Nanobody variants against a DUF309 protein from Nautiliaceae

The target is a DUF309 domain-containing protein from Nautiliaceae, and the sequence used here may represent a single domain of it. The site is a mostly helical surface with a short stretch of loop, where charged side chains mix with aromatic and aliphatic ones.

Target sequence: MNEFEKYKQYIINGQYFEAHEVLEEVWQELRKTDDEIQWAYKGLINAAVAMELKKRKRKEEVYKMVWGNFEKYRKFYELSEEIKKTAEFAEKYKPF

The binder is a nanobody of 124 residues, starting from this sequence: QVQLVESGGGLVQAGGSLKVSCAASGRTISTYDMAWFRQAPGKEREFVSGIDDDGRTKYADSVKGRFTISRDNTKNTVSLQMDSLKPEDTAVYYCAAGWGGIEVAPYEDAIYYWGQGTQVTVSS

Computed backbone of the complex, before any changes:
Amino acid sequence: MNEFEKYKQYIINGQYFEAHEVLEEVWQELRKTDDEIQWAYKGLINAAVAMELKKRKRKEEVYKMVWGNFEKYRKFYELSEEIKKTAEFAEKYKPF
Amino acid sequence: QVQLVESGGGLVQAGGSLKVSCAASGRTISTYDMAWFRQAPGKEREFVSGIDDDGRTKYADSVKGRFTISRDNTKNTVSLQMDSLKPEDTAVYYCAAGWGGIEVAPYEDAIYYWGQGTQVTVSS
């Protein structure tokens, strides 16, 4: 199972903390490069973090700000069909 | 997957200065929001200071102007310089790592990894 499939499975299971970790592990190496795909990963990570913060009953204003980071990187989700579909999946779990 | 170890705690007189440091291992902390919390005897743990992956900082009102947080991603460390120390700063100081940006750093539920803490004692 690749990292995007793991991410989605973790989100289905309500394991938003783990969803962020699986992408963060890849993102750490991507950010050492000039590859724009790193911003797509950062965006998807922030979607999972926003879901986790709501699960932990953080203030809505706070997890809305984190979700704003997912929105900030939206143009990068077009870089691959797999990422685009993953972002569409994450949108269904918007925590507000 | 990240382990955090604090150091630099100790006994200092009121008005003095102390620097506490947090060494991370397991993976780089360059992608994390890093924070310091503290817990005085008989009190709940409270936010002291945070620094995000872009270097933006936040301070609790009680330490603003006296404490300075910094990070060194090359050394995989975060530090807290504490000046003009007061007896009420006496606490165990905890290093913390999380995600979600600087505005969420004060919330313990957003913290993924905690250090074991270092004791800071400020005598009058």
């Amino acid at each position: 199972m690749n990292e995007f499939e793991k991410y989605k499975q973790y989100i289905i299971n309500g394991q938003y903390f783990e969803a962020h970790e699986v992408l963060e592990e890849v993102w750490q190496e991507l950010r050492k490069t000039d590859d724009e795909i790193q911003w797509a990963y950062k965006g998807l990570i922030n979607a999972a973090v926003a879901m986790e913060l709501k699960k932990r009953k953080r203030k809505e204003e706070v997890y809305k700000m984190v979700w704003g980071n997912f929105e900030k990187y939206r143009k990068f989700y077009e870089l691959s069909e797999e990422i685009k579909k993953t972002a569409e999946f994450a949108e269904k779990y918007k925590p507000f | 997957q990240v382990q955090l170890v604090e150091s630099g705690g100790g006994l200092v007189q009121a008005g003095g200065s102390l620097k506490v440091s947090c060494a991370a291992s397991g993976r780089t902390i360059s992608t994390y929001d890093m924070a310091w919390f503290r817990q005085a005897p008989g009190k709940e743990r409270e936010f002291v200071s945070g620094i995000d992956d872009d270097g933006r900082t936040k301070y609790a009102d009680s330490v603003k102007g006296r404490f300075t947080i910094s990070r060194d991603n090359t050394k995989n460390t975060v530090s807290l310089q504490m000046d003009s120390l007061k007896p009420e700063d006496t606490a165990v100081y905890y290093c913390a790592a999380g995600w979600g940006g600087i505005e969420v750093a004060p919330y313990e539920d957003a913290i993924y990894y905690w250090g074991q803490g270092t004791q800071v004692t400020v005598s009058s």

All structures and binding outcomes here are computational estimates, and none has been measured. Numbering runs sequentially along each chain and follows no antibody scheme. Every edit is to the nanobody, and each variant is made from and compared with the reference, the best design so far. The first reference is the starting design, which has no reliable modelled pose.

The first variant is Ala110→Pro in CDR3, and predicted affinity falls. Proline restricts the backbone and removes an amide hydrogen, but neither design docks convincingly, so no contact explains the loss.

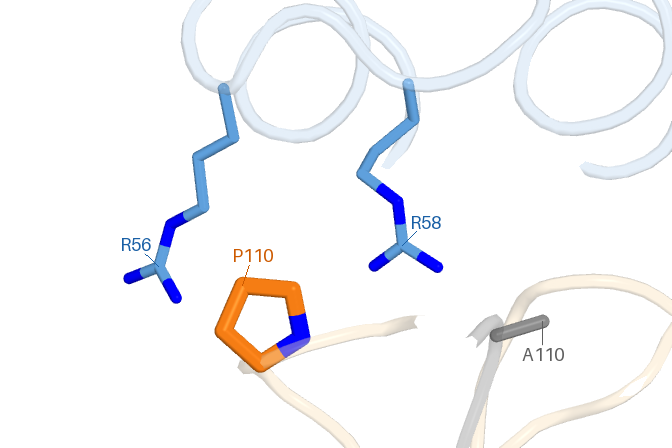
Ala110→Pro near target Arg56 and Arg58, with the earlier binder laid onto the new pose, the old side chain gray, the new one orange and target residues blue. Only one of the repeated predictions is pictured each time, with dashes for its possible hydrogen bonds; the text follows the consensus of the predictions, so the two can differ.

Tyr112→Gln, also in CDR3, leaves predicted affinity about the same. The pose is uncertain with either the ring or the amide, so this says little about what the position needs. The reference stays.

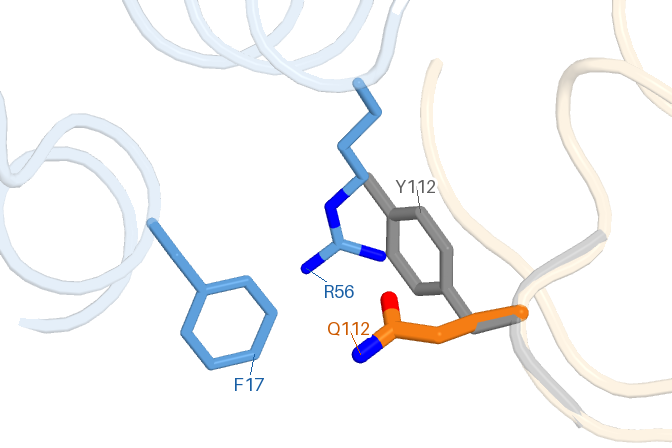
Tyr112→Gln near target Phe17 and Arg56, with the earlier binder laid onto the new pose.

Asp109→Ala in CDR3 is computed to be unfavorable. The edit removes a negative charge and a hydrogen-bond acceptor, though without a dependable pose no partner can be assigned to them.

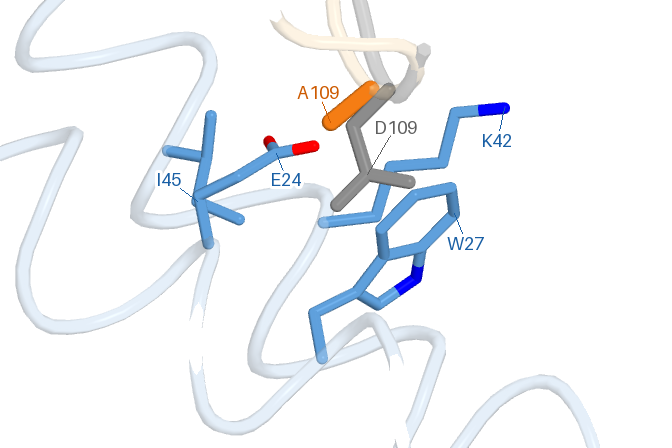
Asp109→Ala with target Glu24, Trp27, Lys42 and Ile45, the earlier binder overlaid on the new pose.

The next variant combines Tyr32→Phe in CDR1 with Asp109→Tyr and Ala110→Val in CDR3. The predicted effect is negative. These more hydrophobic loops still find no settled position, and the three edits cannot be judged separately.

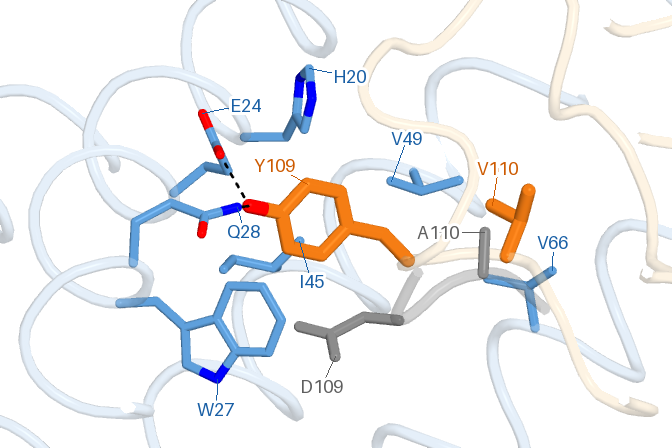
Asp109→Tyr and Ala110→Val with target residues including His20, Glu24, Trp27 and Val49, the earlier binder overlaid on the new pose.

Glu103→Gly in CDR3 is expected to reduce affinity. Glycine removes the charge and can loosen a loop, but the placement remains too uncertain to identify a cause.

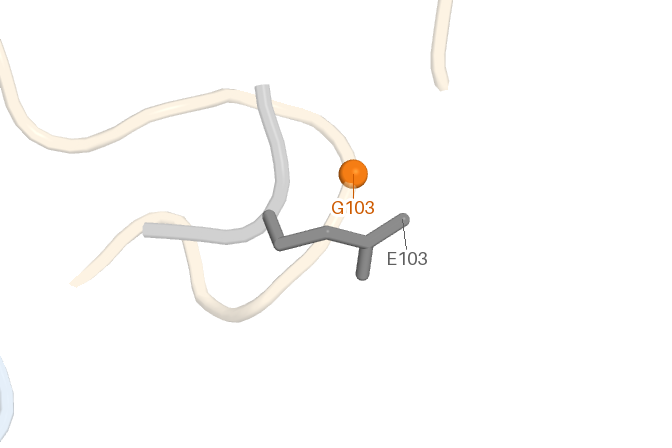
Glu103→Gly, with the earlier binder overlaid on the new pose and no target residue close enough to draw.

With Val104→Ala in CDR3, predicted affinity rises. A credible pose now appears, with the alanine lightly touching target Met65 and Val66. So slight a contact is unlikely to contribute much itself; more plausibly, the smaller side chain lets the loop settle against the helix where branched valine does not fit. This variant becomes the reference.

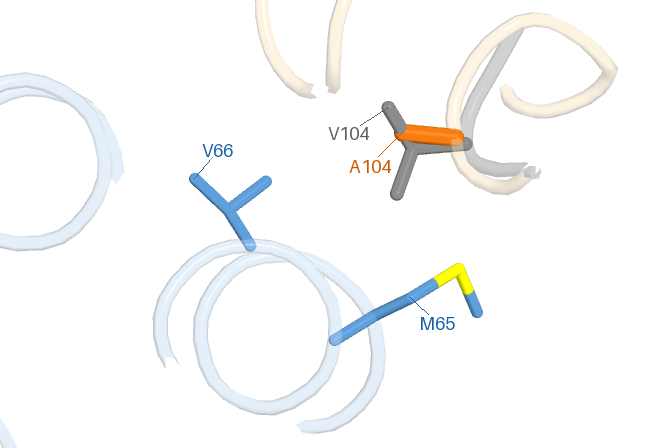
Val104→Ala beside target Met65 and Val66, with the earlier binder overlaid on the new pose.

For Glu108→Thr in CDR3, the predicted effect is negative. The glutamate only grazes target Arg58, yet with threonine the pose becomes unreliable. An acid near this basic loop may help through longer-range attraction, which threonine cannot supply.

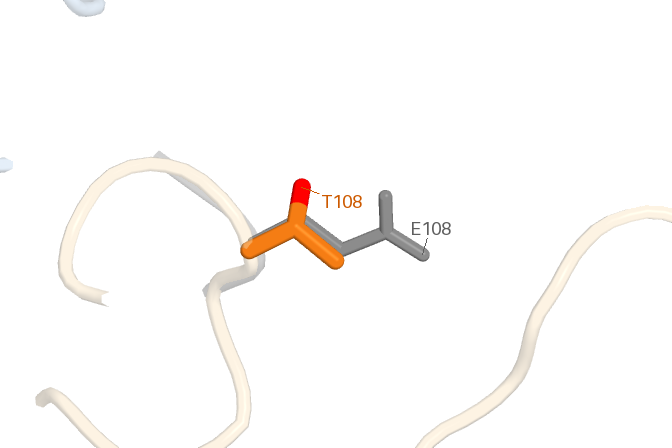
Glu108→Thr, with no target residue close enough to draw.

Asp54→Gly in CDR2 is computed to be unfavorable. The aspartate forms salt bridges with target Arg31 and Lys42, and the glycine variant has no dependable pose. In this reference, those charge pairs may help hold the nanobody in place.

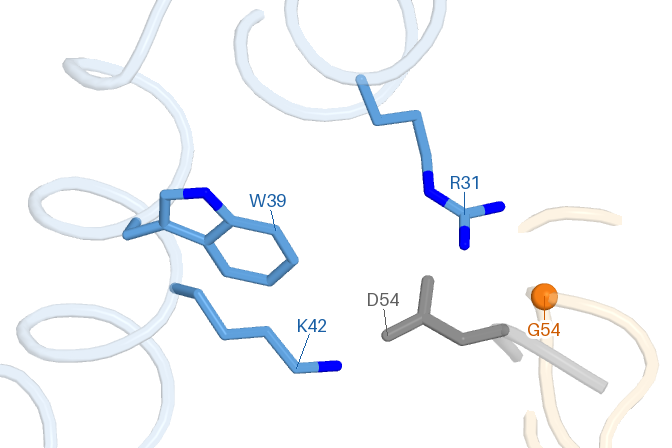
Asp54→Gly with target Arg31, Trp39 and Lys42.

Gly101→Ser in CDR3 makes predicted affinity fall sharply. The glycine just brushes target Asn69, and with serine the model no longer places the nanobody reliably. There may be no room for a side chain, or the loop may need backbone angles that glycine adopts most easily.

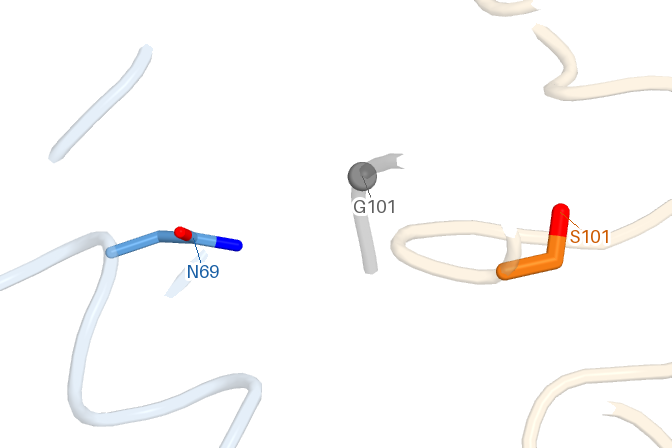
Gly101→Ser near target Asn69, with the variant laid onto the earlier design's pose.

Gly101→Asn is expected to reduce affinity greatly. An amide could in principle hydrogen-bond with target Asn69, but the pose is again lost. Two polar replacements with the same result suggest that glycine's size or flexibility matters more here than an extra polar group.

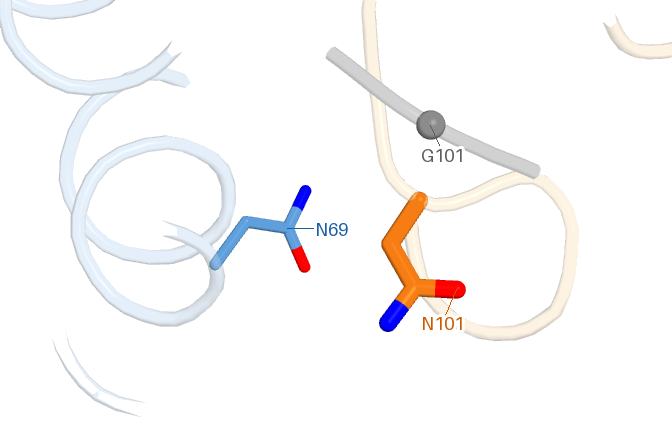
Gly101→Asn near target Asn69.

Lys58→Ile in CDR2 comes together with Ala104→Val and Tyr112→Gln in CDR3, and predicted affinity falls. The nanobody's Lys58 has no steady contact, whereas its Tyr112 rests against target Phe17, Leu53 and Arg56. The variant has no trustworthy pose. Restoring Val104 and removing the ring are both plausible causes, but neither is isolated.

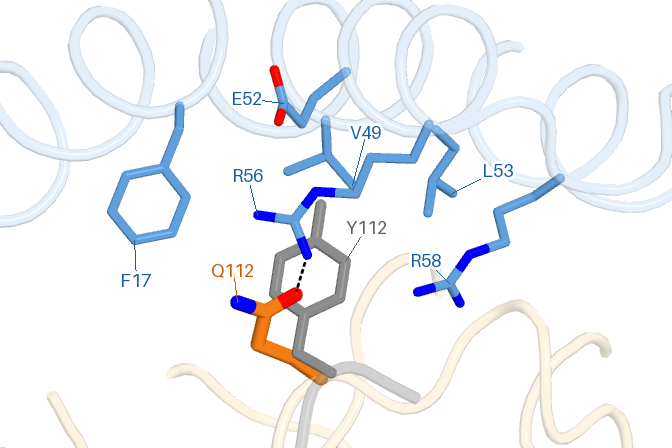
Tyr112→Gln with target Phe17, Val49, Glu52, Leu53, Arg56 and Arg58.

The next variant pairs Asp54→Gly in CDR2 with Gly98→Ser and Tyr112→Phe in CDR3. Its predicted effect is strongly positive. Phe112 keeps the tyrosine's contacts and adds target Val49 and Glu52, perhaps because a ring without a hydroxyl sits more easily in this partly hydrophobic patch. Position 98 makes no steady contact as either residue, and Gly54 gives up the salt bridges for a faint touch on target Arg31.

Elsewhere, the nanobody's Trp99 gains a hydrogen bond to target Glu24 and loses its packing on Val49, while the nanobody's Asp53 stops packing on target Arg31. Since Asp54→Gly alone is computed to be unfavorable, the other edits probably offset it or change its effect, though neither can take sole credit. All three enter the reference.

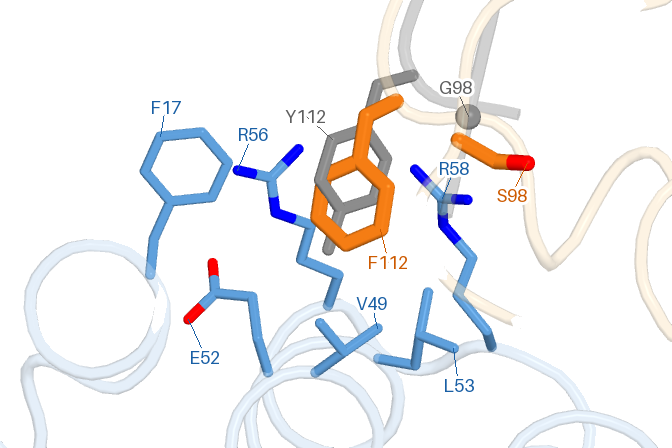
Tyr112→Phe and Gly98→Ser with target residues including Phe17, Val49, Glu52, Leu53 and Arg56.

Arg27→Thr and Thr31→Trp in CDR1, together with Ala110→Phe in CDR3, are computed to be highly unfavorable. In the reference, the nanobody's Arg27 forms a salt bridge with target Glu21, and its Thr31 hydrogen-bonds to target Glu24 while packing on Glu24, Trp27, Gln28 and Arg31. Neither replacement holds a steady contact.

The pose shifts, and position 110 goes from skimming target Leu53, Arg58 and Val62 to packing on Phe17, His20 and Val49. The nanobody's Gly100 loses its backbone hydrogen bond to target Asn69, and its Tyr107 leaves target Val62 and Met65. The new aromatic contacts apparently cannot make up for losses across two loops.

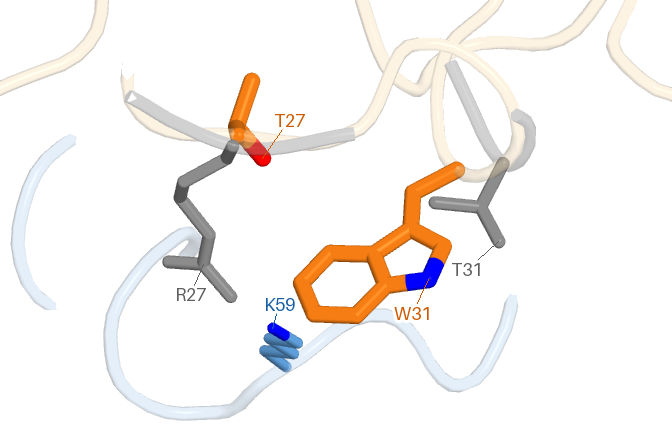
Thr31→Trp and Arg27→Thr with target Lys59, the earlier binder overlaid on the new pose.

With Thr31→Ile alone in CDR1, predicted affinity drops steeply. Isoleucine packs on the same target residues as threonine but cannot hydrogen-bond to target Glu24. The nanobody's Arg27 and Tyr32 pick up contacts with that glutamate, including a salt bridge from the arginine, while its Trp99 leaves target Phe17 and its Ile111 loses a backbone hydrogen bond to target Arg58. The likely lesson is that this position needs a small hydroxyl-bearing side chain, and packing alone does not replace it.

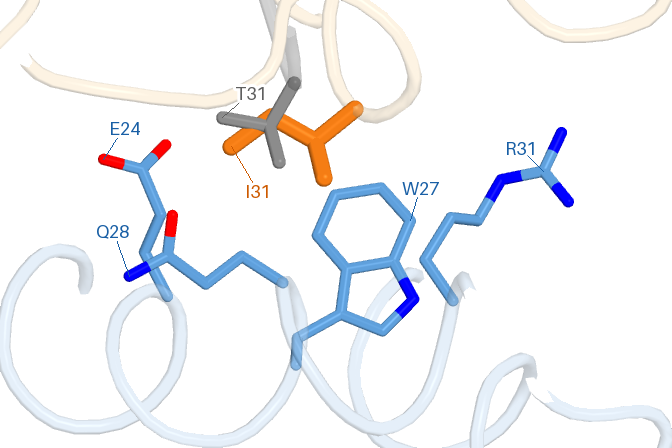
Thr31→Ile with target Glu24, Trp27, Gln28 and Arg31.

Gly54→Thr in CDR2 has essentially no predicted effect. Both residues make only glancing contact with target Arg31, and although the nanobody's Trp99 gains packing on target Val49, no net benefit follows. The position seems to tolerate a small side chain, and the reference keeps glycine.

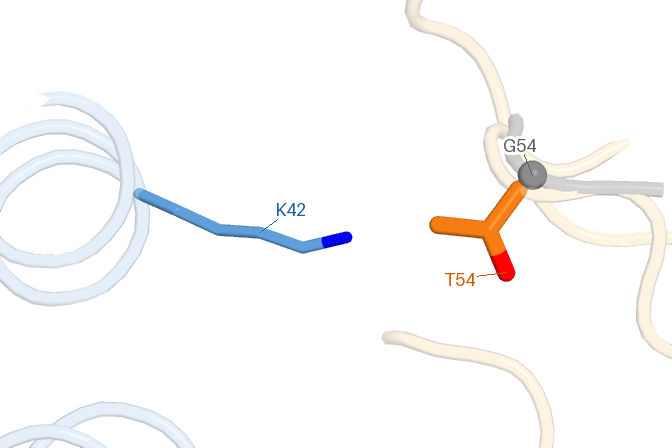
Gly54→Thr near target Lys42.

Ala105→Leu in CDR3 is expected to enhance affinity. Neither residue has a steady target contact, but the nanobody's nearby Glu103 now packs on target Met65. The leucine may act indirectly by adjusting the loop's shape. It is carried forward.

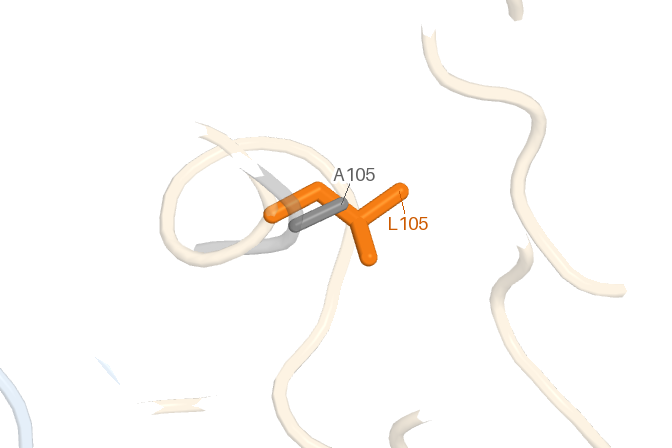
Ala105→Leu, with no target residue close enough to draw.

Arg56→Tyr in CDR2, combined with Phe112→Met and Tyr113→Val in CDR3, is computed to be unfavorable. The first edit removes a positive charge close to target Lys72, which should relieve repulsion, but the tyrosine finds no partner. Met112 keeps most of the ring's contacts and adds a backbone hydrogen bond to target Arg56, yet no longer reaches Val49. Val113 loses the tyrosine's light touch on target Phe17.

Other contacts rearrange: the nanobody's Thr31 gains packing on target Arg31 and loses it on Glu24, its Trp99 hydrogen-bonds to target His20, and its Ala104 replaces Glu103 against target Met65. Losing the aromatic rings may outweigh any electrostatic relief, but the variant does not separate these effects.

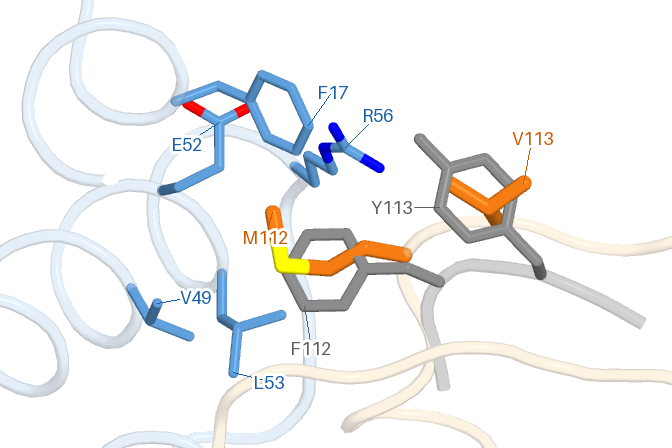
Phe112→Met and Tyr113→Val with target Phe17, Val49, Glu52, Leu53 and Arg56.

For Tyr32→Met in CDR1, the predicted effect is positive. Neither side chain contacts the target steadily, but the nanobody's Arg27 gains a salt bridge to target Glu24. The slimmer, flexible methionine may let CDR1 present that arginine better. This variant becomes the reference.

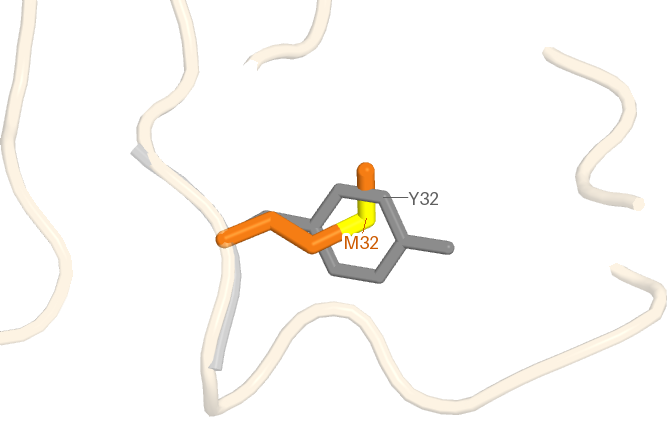
Tyr32→Met, with no target residue close enough to draw.

With Phe112→Leu in CDR3, predicted affinity falls. Leucine retains target Phe17 and Arg56 but loses Val49, Glu52 and Leu53. The nanobody's Tyr113 now packs on target Phe17, while its Trp99 loses target Val49. Hydrophobicity alone seems insufficient, and the broad, flat ring probably spans the patch better. The reference keeps phenylalanine.

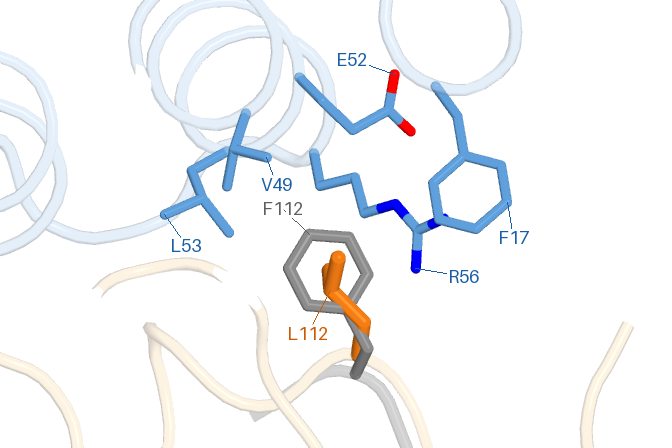
Phe112→Leu with target Phe17, Val49, Glu52, Leu53 and Arg56.

The best design overall carries Tyr32→Met, Asp54→Gly, Gly98→Ser, Val104→Ala, Ala105→Leu and Tyr112→Phe. It has a confidently modelled interface and is predicted to bind far better than the starting design.

Final sequence: QVQLVESGGGLVQAGGSLKVSCAASGRTISTMDMAWFRQAPGKEREFVSGIDDGGRTKYADSVKGRFTISRDNTKNTVSLQMDSLKPEDTAVYYCAASWGGIEALPYEDAIFYWGQGTQVTVSS

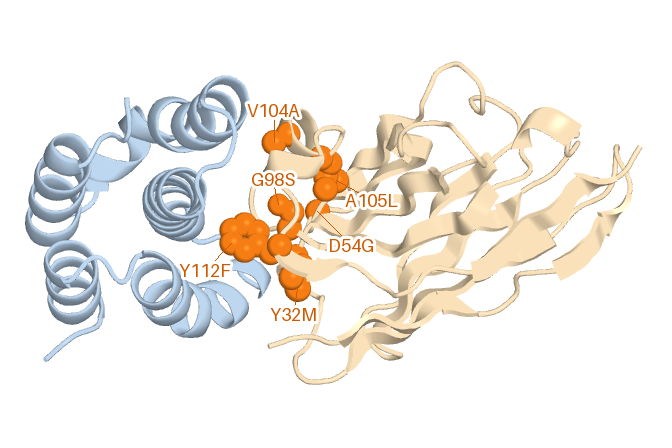
The whole final complex, with the target pale blue, the binder pale orange and the side chains that differ from the start shown as orange spheres.

For this target, the predictions favor aromatic packing flanked by well-matched polar contacts. The nanobody's Phe112 covers target Phe17, Val49, Glu52, Leu53 and Arg56, its Trp99 lies against target Phe17, His20, Glu24 and Val49, and its Tyr107 rests on target Val62 and Met65. Target Glu24 draws hydrogen bonds from the nanobody's Thr31 and Trp99 and, along with target Glu21, a salt bridge from its Arg27. Basic patches are met by acids, with the nanobody's Asp53 pairing with target Arg31 and Lys42 and its Asp109 lying against target Arg58 and Lys59. Backbone hydrogen bonds link the nanobody's Ser30, Gly100 and Ile111 to target Arg31, Asn69 and Arg58, respectively.

Within the nanobody, the models prefer threonine at 31, glycine at 101, a small residue at 104 and phenylalanine at 112. Methionine at 32 and leucine at 105 appear to help indirectly, while position 54 accepts glycine or threonine once Ser98 and Phe112 are present. The predictions argue against bulky hydrophobic residues at 31, added side chains at 101, an aliphatic replacement for the ring at 112, and removal of the acids at 103, 108 or 109, although the evidence at 103 and 109 comes from designs with no reliable pose.